# Fitting a two-helix minibinder to glutaredoxin

Our target is a glutaredoxin from Dictyostelia: MIVELYTSSATGMLKIKKDQAALKFLLEAKKIQYIEYDVASDTEKREKMKKSSGVSTLPQLFINDVYAGDYDHLAELEENNEFITLFQNK

Our starting design is a minibinder of 68 residues: SRERRRIAAIAREVRREFRRIFQRLTDRFDPLAEAGGPGAEIVAQLMDRLKEAYYRFDQAVERLLAAV

Here is the predicted structure of the unmutated complex.
Amino acid sequence: MIVELYTSSATGMLKIKKDQAALKFLLEAKKIQYIEYDVASDTEKREKMKKSSGVSTLPQLFINDVYAGDYDHLAELEENNEFITLFQNK
Amino acid sequence: SRERRRIAAIAREVRREFRRIFQRLTDRFDPLAEAGGPGAEIVAQLMDRLKEAYYRFDQAVERLLAAV
Repeated sequence: MIVELYTSSATGMLKIKKDQAALKFLLEAKKIQYIEYDVASDTEKREKMKKSSGVSTLPQLFINDVYAGDYDHLAELEENNEFITLFQNK
Repeated sequence: SRERRRIAAIAREVRREFRRIFQRLTDRFDPLAEAGGPGAEIVAQLMDRLKEAYYRFDQAVERLLAAV
């Protein structure tokens, strides 16, 4: 199972900065290993992200190359005890 | 059952509060954490403690609900 997180270190948007930190907290608190890509310094990853999900908002989580959502969506899954299930069936 | 739903609702509320506490910590200490040095080390330890607490609480709730 490959978990990939797309973030930006150069965002000036407060919501994006907060959402990125909150999603990292959630992943790490659930003991989920992930690879982080900084789209501020990696144009190839930024373009792949946009092509794969169809959106440019941040952060973005991918599981086995499938877009899993942004933080608003993933936080709602956590509220419903569904976030961890994304990682339990490979 | 009604009791299981009540326990689940309380657990969700508590987990939400842990996330809010984490957000407040990052808002107030993020510049210190990124600057490096002794303060950054202390903040990193606090953040790690919060993550472990969230993990342990989540595991405890899961075990409780599974037992009922």

Let's look at the site, which is mostly helical. The target offers a nonpolar patch made of Ala21, Ala22, Phe25, Leu26 and Ala29. Around it sit charged residues, including Lys17, Lys18, Lys30 and Lys31, and the acidic Glu28, Asp72, Glu78 and Glu79. The binder lays both of its helices across this surface.

Every structure and outcome here is computed, so better and worse describe predicted interfaces, not measured affinities. Each round makes one mutation in the best binder so far, which we call the reference.

## Round 1: Q23A

We begin in the binder's first helix, where Gln23 rests against the target's Lys18. Q23A is worth a look, because it is predicted to improve binding, and it becomes part of the reference. Ala23 makes no lasting contact with the target, so direct contacts don't explain the gain. Alanine favors helices, and it may simply steady this stretch of the binder.

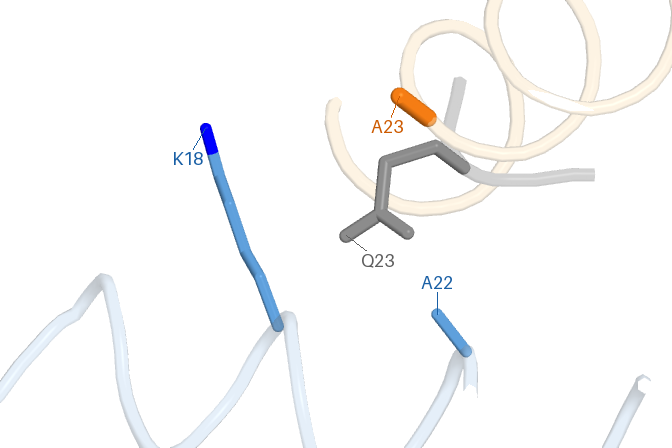
Q23A beside the target's Lys18 and Ala22, with the old side chain in gray, the new one in orange and target residues in blue. Throughout, dashed lines are the polar contacts of just the one model drawn; only those that persist from model to model count as bonds in the text.

## Round 2: Y55R

On the second helix, the binder's Tyr55 lies against the target's Ala29 and Lys31. Due to Y55R, the predicted interaction is severely undermined, and we keep tyrosine. The variant cannot be placed reliably on the target. Plausibly, a positive charge is a poor replacement for an aromatic ring between a methyl group and a lysine.

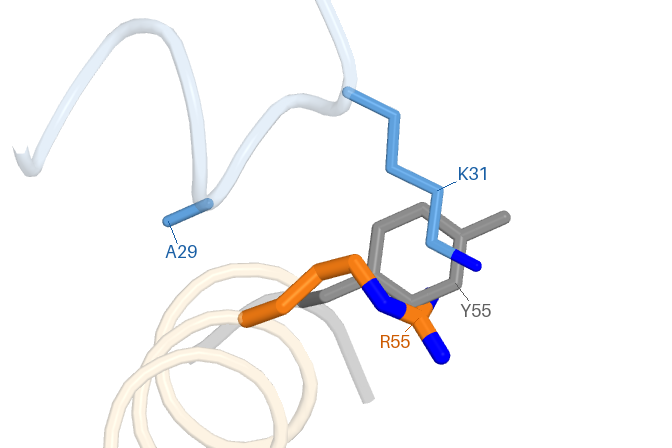
Y55R with the target's Ala29 and Lys31.

## Round 3: R15K

Arg15, in the binder's first helix, sits near the target's Lys30, forms a salt bridge with its Glu78 and hydrogen-bonds to its Asn81. Once R15K is introduced, the modeled interaction weakens sharply, so arginine stays.

Lysine keeps both bonds, and the losses show up farther along the helix. The binder's Phe22 leaves the target's Ala21 and Ala22, and the binder's Asp27 parts from the target's Lys18. Perhaps arginine's longer reach and broad tip set the angle of the whole helix.

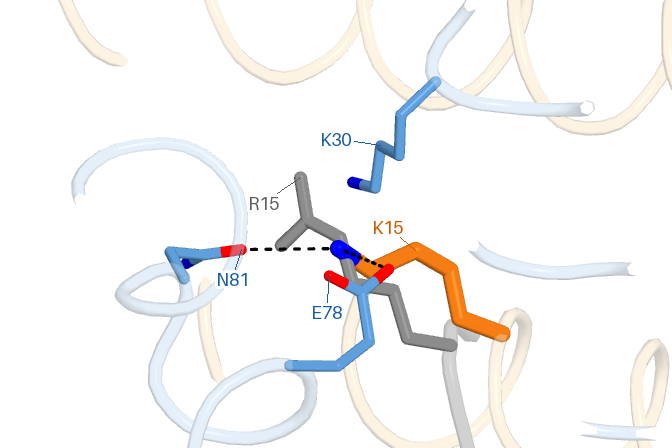
R15K with the target's Lys30, Glu78 and Asn81.

## Round 4: L50D

Leu50, in the binder's second helix, touches the ring of the target's Phe25. Once L50D is made, the binder is expected to grip far more loosely than the reference does, and we set it aside. There is no dependable model of its contacts. The likely cost is that aspartate brings a charge that needs water to a nonpolar surface.

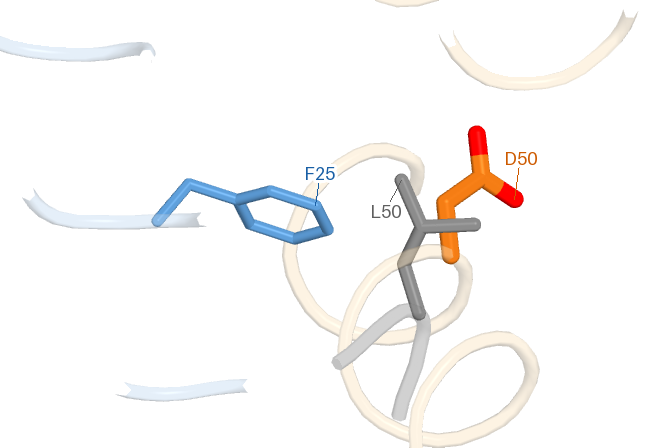
L50D with the target's Phe25.

## Round 5: R12M

In the reference, Arg12 on the first helix pairs with the target's Glu79 and hydrogen-bonds to its Asn80. In silico, R12M should lower affinity, so the reference stands. Methionine gives up both bonds and settles against the target's Asn81, while the binder's Phe22 loses the target's Ala22. Length without charge seems insufficient at this acidic edge.

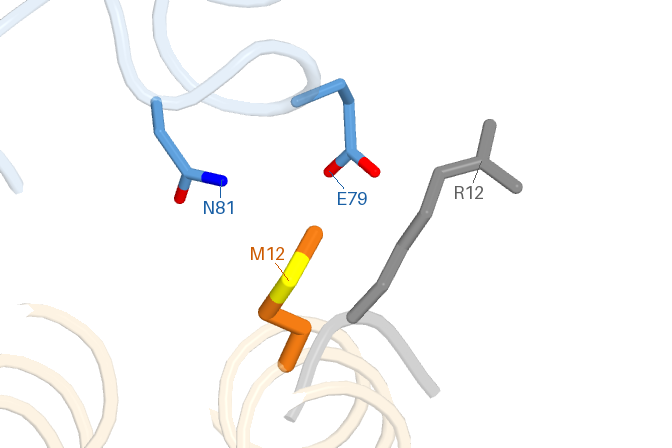
R12M with the target's Glu79 and Asn81, the old binder overlaid on the new pose.

## Round 6: E34K

Further along the first helix, the binder's Glu34 forms a salt bridge with the target's Lys17. When E34K is modeled, the complex is strongly destabilized, and we keep glutamate. The bridge is gone, and the new lysine lies near another positive charge, the target's Lys24. Even the distant bridge from the binder's Arg15 to the target's Glu78 breaks, suggesting that the charge reversal shifts the binder.

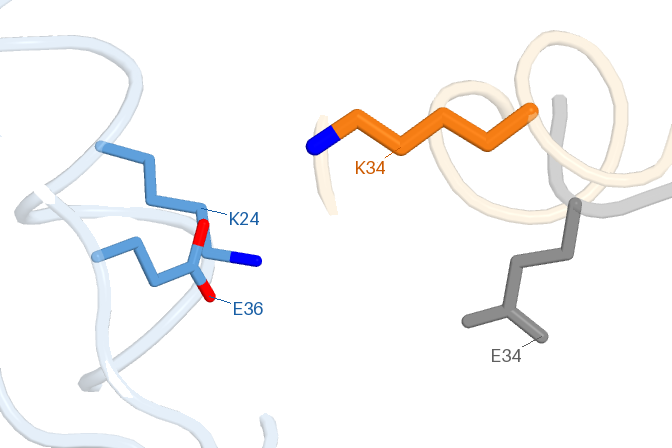
E34K with the target's Lys24 and Glu36, the old binder overlaid on the new pose.

## Round 7: Y55M

We return to the binder's Tyr55, lying on the target's Ala29 and Lys31. Y55M is worth a look, because it hardly moves predicted binding. The reference keeps tyrosine. Methionine covers the same two residues, with some contacts exchanged elsewhere. Set beside arginine, this suggests that the position needs uncharged bulk and can do without a ring.

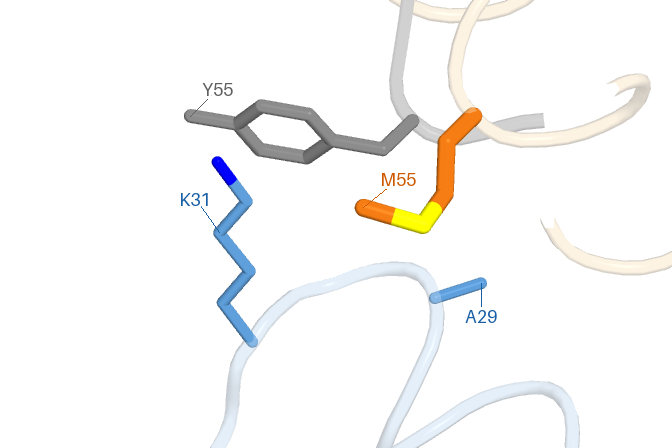
Y55M with the target's Ala29 and Lys31.

## Round 8: R16N

Arg16, on the binder's first helix, leans on the target's Glu79 and pairs with its charge. Due to R16N, the computed interaction is badly undermined, and the mutation is dropped. No trustworthy bound arrangement emerges. Asparagine is short and neutral, and it suits helices poorly, so it may cost both attraction and helix stability.

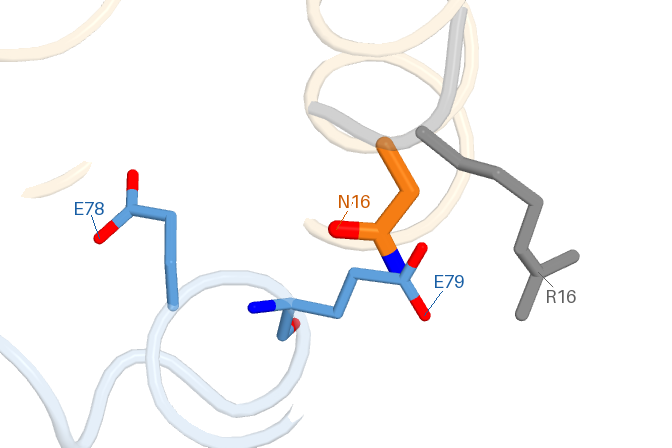
R16N with the target's Glu78 and Glu79, the variant overlaid on the earlier design's pose.

## Round 9: E34Q

Now the binder's Glu34, partner of the target's Lys17, keeps its shape and becomes neutral. Once E34Q is introduced, the predicted interaction weakens greatly, so glutamate remains. Glutamine finds no steady partner, and the binder's Phe22 slips off the target's Ala21 and Ala22. Apparently, removing the negative charge is harmful even without adding a positive one.

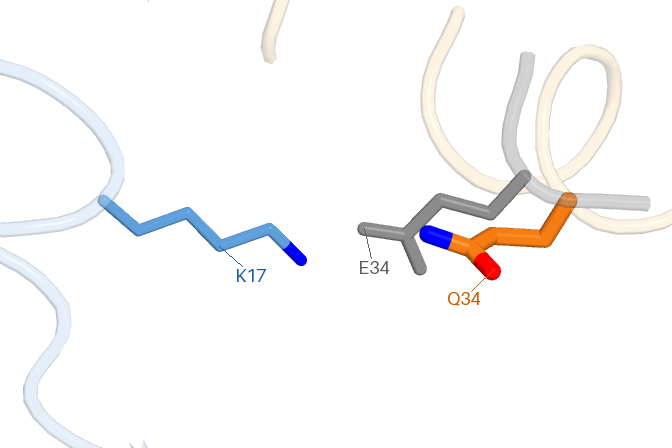
E34Q with the target's Lys17.

## Round 10: D27N

Two turns back along that helix, the binder's Asp27 forms a salt bridge with the target's Lys18. Once D27N is made, the binder is predicted to hold the target much more loosely than the reference does, and aspartate stays. The variant's placement is too uncertain to read contacts from. Because the two side chains are similar in size, the missing charge is the likeliest cause.

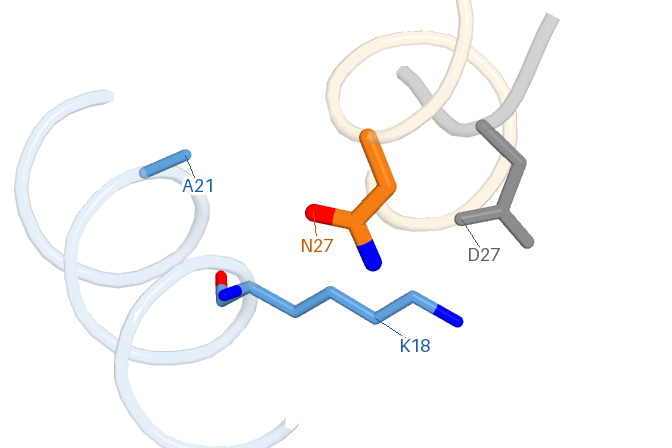
D27N with the target's Lys18 and Ala21, the variant overlaid on the earlier design's pose.

## Round 11: R15A

Recall that the binder's Arg15 bonds to the target's Glu78 and Asn81, close to its like-charged Lys30. In silico, R15A should lower affinity substantially, so we keep arginine.

Alanine holds on to none of these residues. The binder's Arg19 moves from the target's Glu79 to its Glu78, and the binder's Arg12 also loses touch with Glu79. Arg15's bonds seem to be worth much more than any repulsion it suffers.

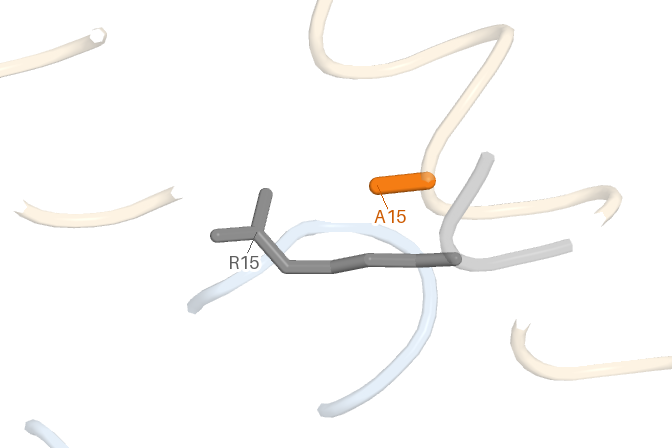
R15A, with the old binder overlaid on the new pose and no target residue near enough to draw.

## Round 12: D58S

Asp58, on the binder's second helix, forms a salt bridge with the target's Lys30 and also lies close to its negative Glu78. When D58S is modeled, the complex is stabilized, and the reference now carries both Q23A and D58S.

Serine still engages the target's Lys30, through a hydrogen bond, and probably relieves the repulsion from Glu78. The first helix adjusts too. Its Phe18 reaches the target's Phe25, its Arg15 touches the target's Glu79, and its Arg19 pairs with the target's Asp72, although its Arg16 loses the bridge to Glu79. So we should judge a salt bridge together with the charges around it.

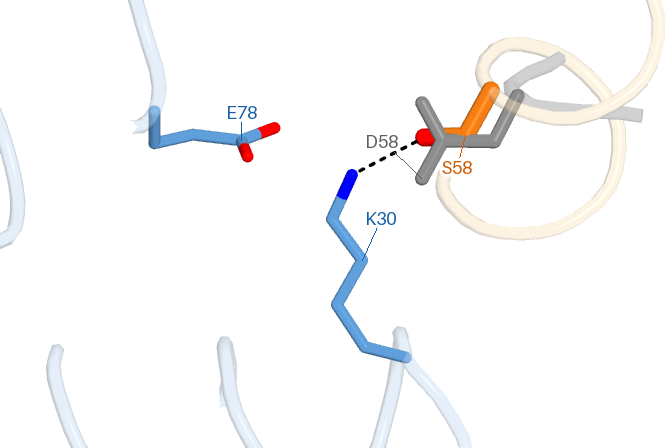
D58S with the target's Lys30 and Glu78.

## Round 13: K51L

Lys51, on the binder's second helix, stretches across the target's Phe25, Glu28 and Ala29 and forms a salt bridge with that glutamate. K51L is worth a look, because it is predicted to impair binding severely. We keep lysine. The variant has no reliable docked position, but leucine presumably fails to do both of lysine's jobs, supplying a long hydrocarbon stem and a charged tip.

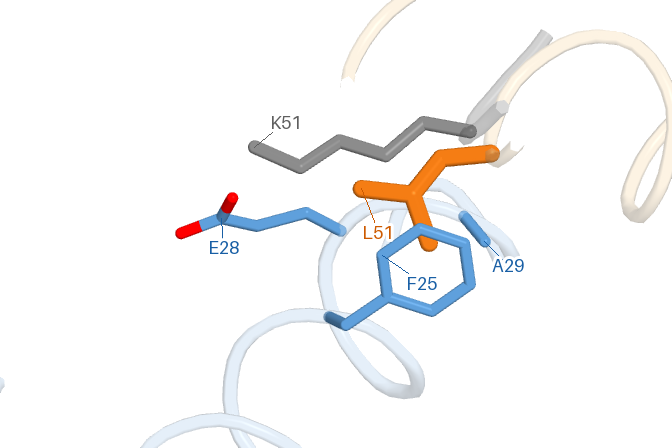
K51L with the target's Phe25, Glu28 and Ala29, the variant overlaid on the earlier design's pose.

## Round 14: F22G

Phe22, in the binder's first helix, covers the target's Ala21, Ala22 and Phe25. Due to F22G, the modeled interaction is heavily undermined, and the reference is unchanged. Glycine only grazes the target's Phe25, and the binder's nearby arginines rearrange their contacts. Removing the ring probably uncovers the nonpolar patch, and glycine may loosen the helix as well.

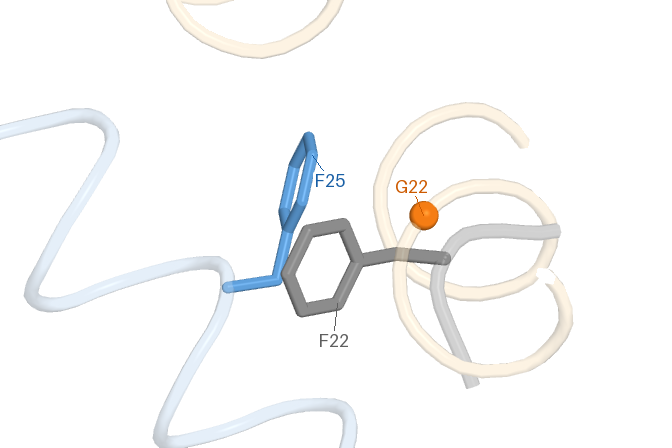
F22G with the target's Phe25, the old binder overlaid on the new pose.

## Round 15: Y55R

The binder's Tyr55 still rests on the target's Ala29 and Lys31, now with Ser58 a turn away on its own helix. Once Y55R is introduced here, the predicted interaction weakens drastically, and tyrosine stays. As before, no convincing complex emerges. That fits a local problem, such as repulsion from the target's Lys31, which D58S would not address.

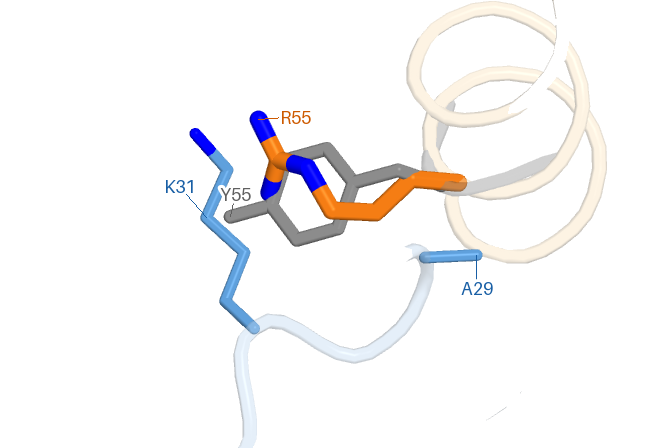
Y55R beside the target's Ala29 and Lys31.

## Round 16: R12K

In the current reference, the binder's Arg12 lies against the target's Glu79. Once R12K is made, the binder is expected to grip about as tightly as the reference, which we retain. Lysine keeps that contact and hydrogen-bonds to the target's Asn80, while the binder's Arg16 regains its bridge to Glu79. Unlike methionine, lysine preserves the positive charge, which may be why it is tolerated.

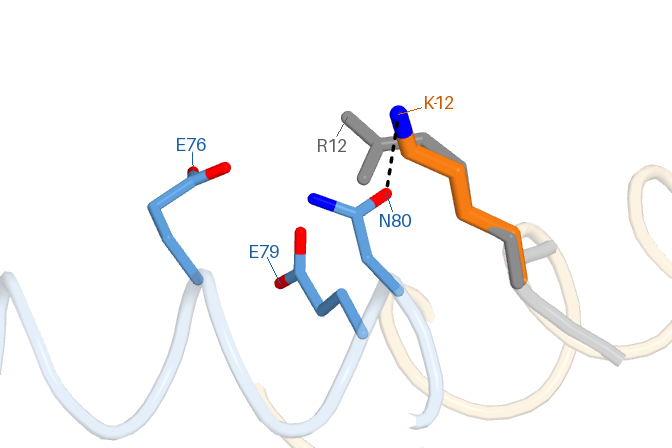
R12K with the target's Glu76, Glu79 and Asn80.

## Round 17: R16K

One turn along, the binder's Arg16 touches the target's Glu79, without a salt bridge in this reference. In silico, R16K should not appreciably alter affinity, and it is not carried forward. Lysine has no steady target contact, and other contacts shift, with the binder's Leu65 reaching the target's Asn81. Positive charge near the acidic patch may be enough, although our comparison, asparagine, comes from an earlier reference.

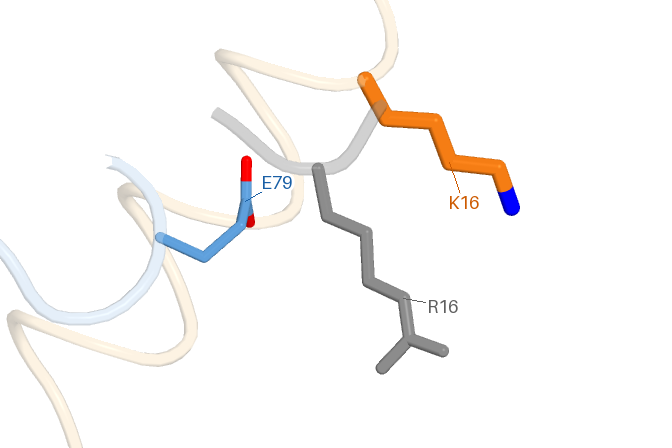
R16K with the target's Glu79.

## Round 18: E34D

Next, the binder's Glu34, paired with the target's Lys17, is shortened by one carbon. When E34D is modeled, the complex is essentially unaffected, so the reference stands. Aspartate makes the same salt bridge. Taken with lysine and glutamine, this suggests that negative charge matters here more than exact length.

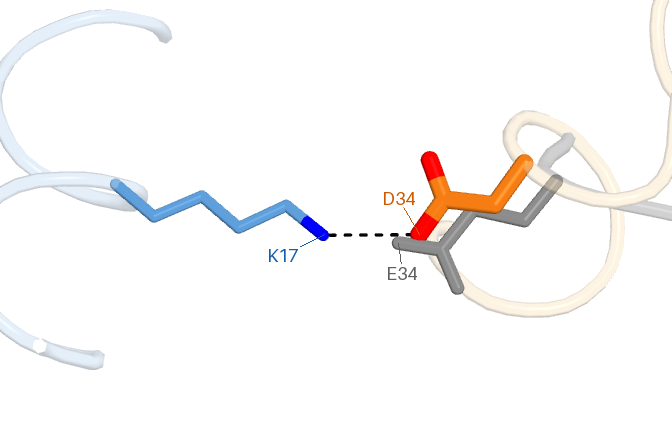
E34D with the target's Lys17.

## Round 19: R12T

The binder's Arg12, resting on the target's Glu79, now becomes a short, branched residue. R12T is worth a look, because it is predicted to impair binding greatly. We keep arginine.

Threonine still touches the target's Glu79 and even hydrogen-bonds to its backbone. However, the binder's Arg15 and Arg16 no longer fit closely against the target's acidic patch, despite gaining polar contacts. The lost charge and threonine's poor fit in helices may outweigh the new bonds.

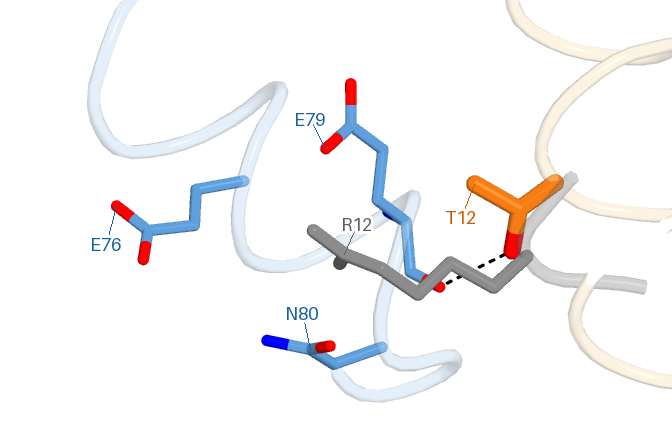
R12T with the target's Glu76, Glu79 and Asn80.

## What this target wants from a binder

The best design carries Q23A and D58S, and its predicted binding is far better than that of the start.

Here is its sequence: SRERRRIAAIAREVRREFRRIFARLTDRFDPLAEAGGPGAEIVAQLMDRLKEAYYRFSQAVERLLAAV

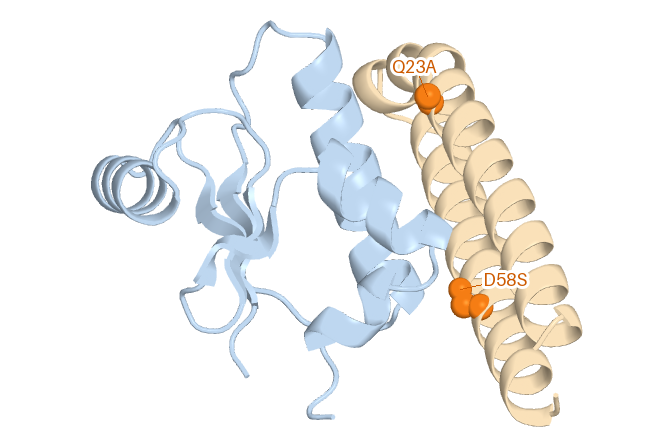
The whole final complex, with the target in pale blue, the binder in pale orange and the side chains changed by Q23A and D58S as orange spheres.

At the center, the predictions favor large nonpolar side chains over the target's Phe25 and the alanines around it. The binder's Phe22 and Leu50 supply these, along with Phe18 and Tyr54, whose roles we infer from contacts alone. Binder position 55 accepts tyrosine or methionine.

Around that center, they favor complementary charges. The binder's Asp27 meets the target's Lys18, either acid at position 34 meets the target's Lys17, and the binder's Lys51 meets the target's Glu28. Facing the target's Glu78 and Glu79, position 15 prefers arginine even to lysine, while positions 12 and 16 each accept either. The binder's Arg19 adds salt bridges there but is untested.

Small residues are favored in two places: alanine at binder position 23, and neutral serine at 58, between the target's Lys30 and Glu78. Finally, the predictions argue against putting aspartate at binder position 50 or arginine at 55, stripping the ring from 22, or removing the charge from 12, 15, 16, 27, 34 or 51.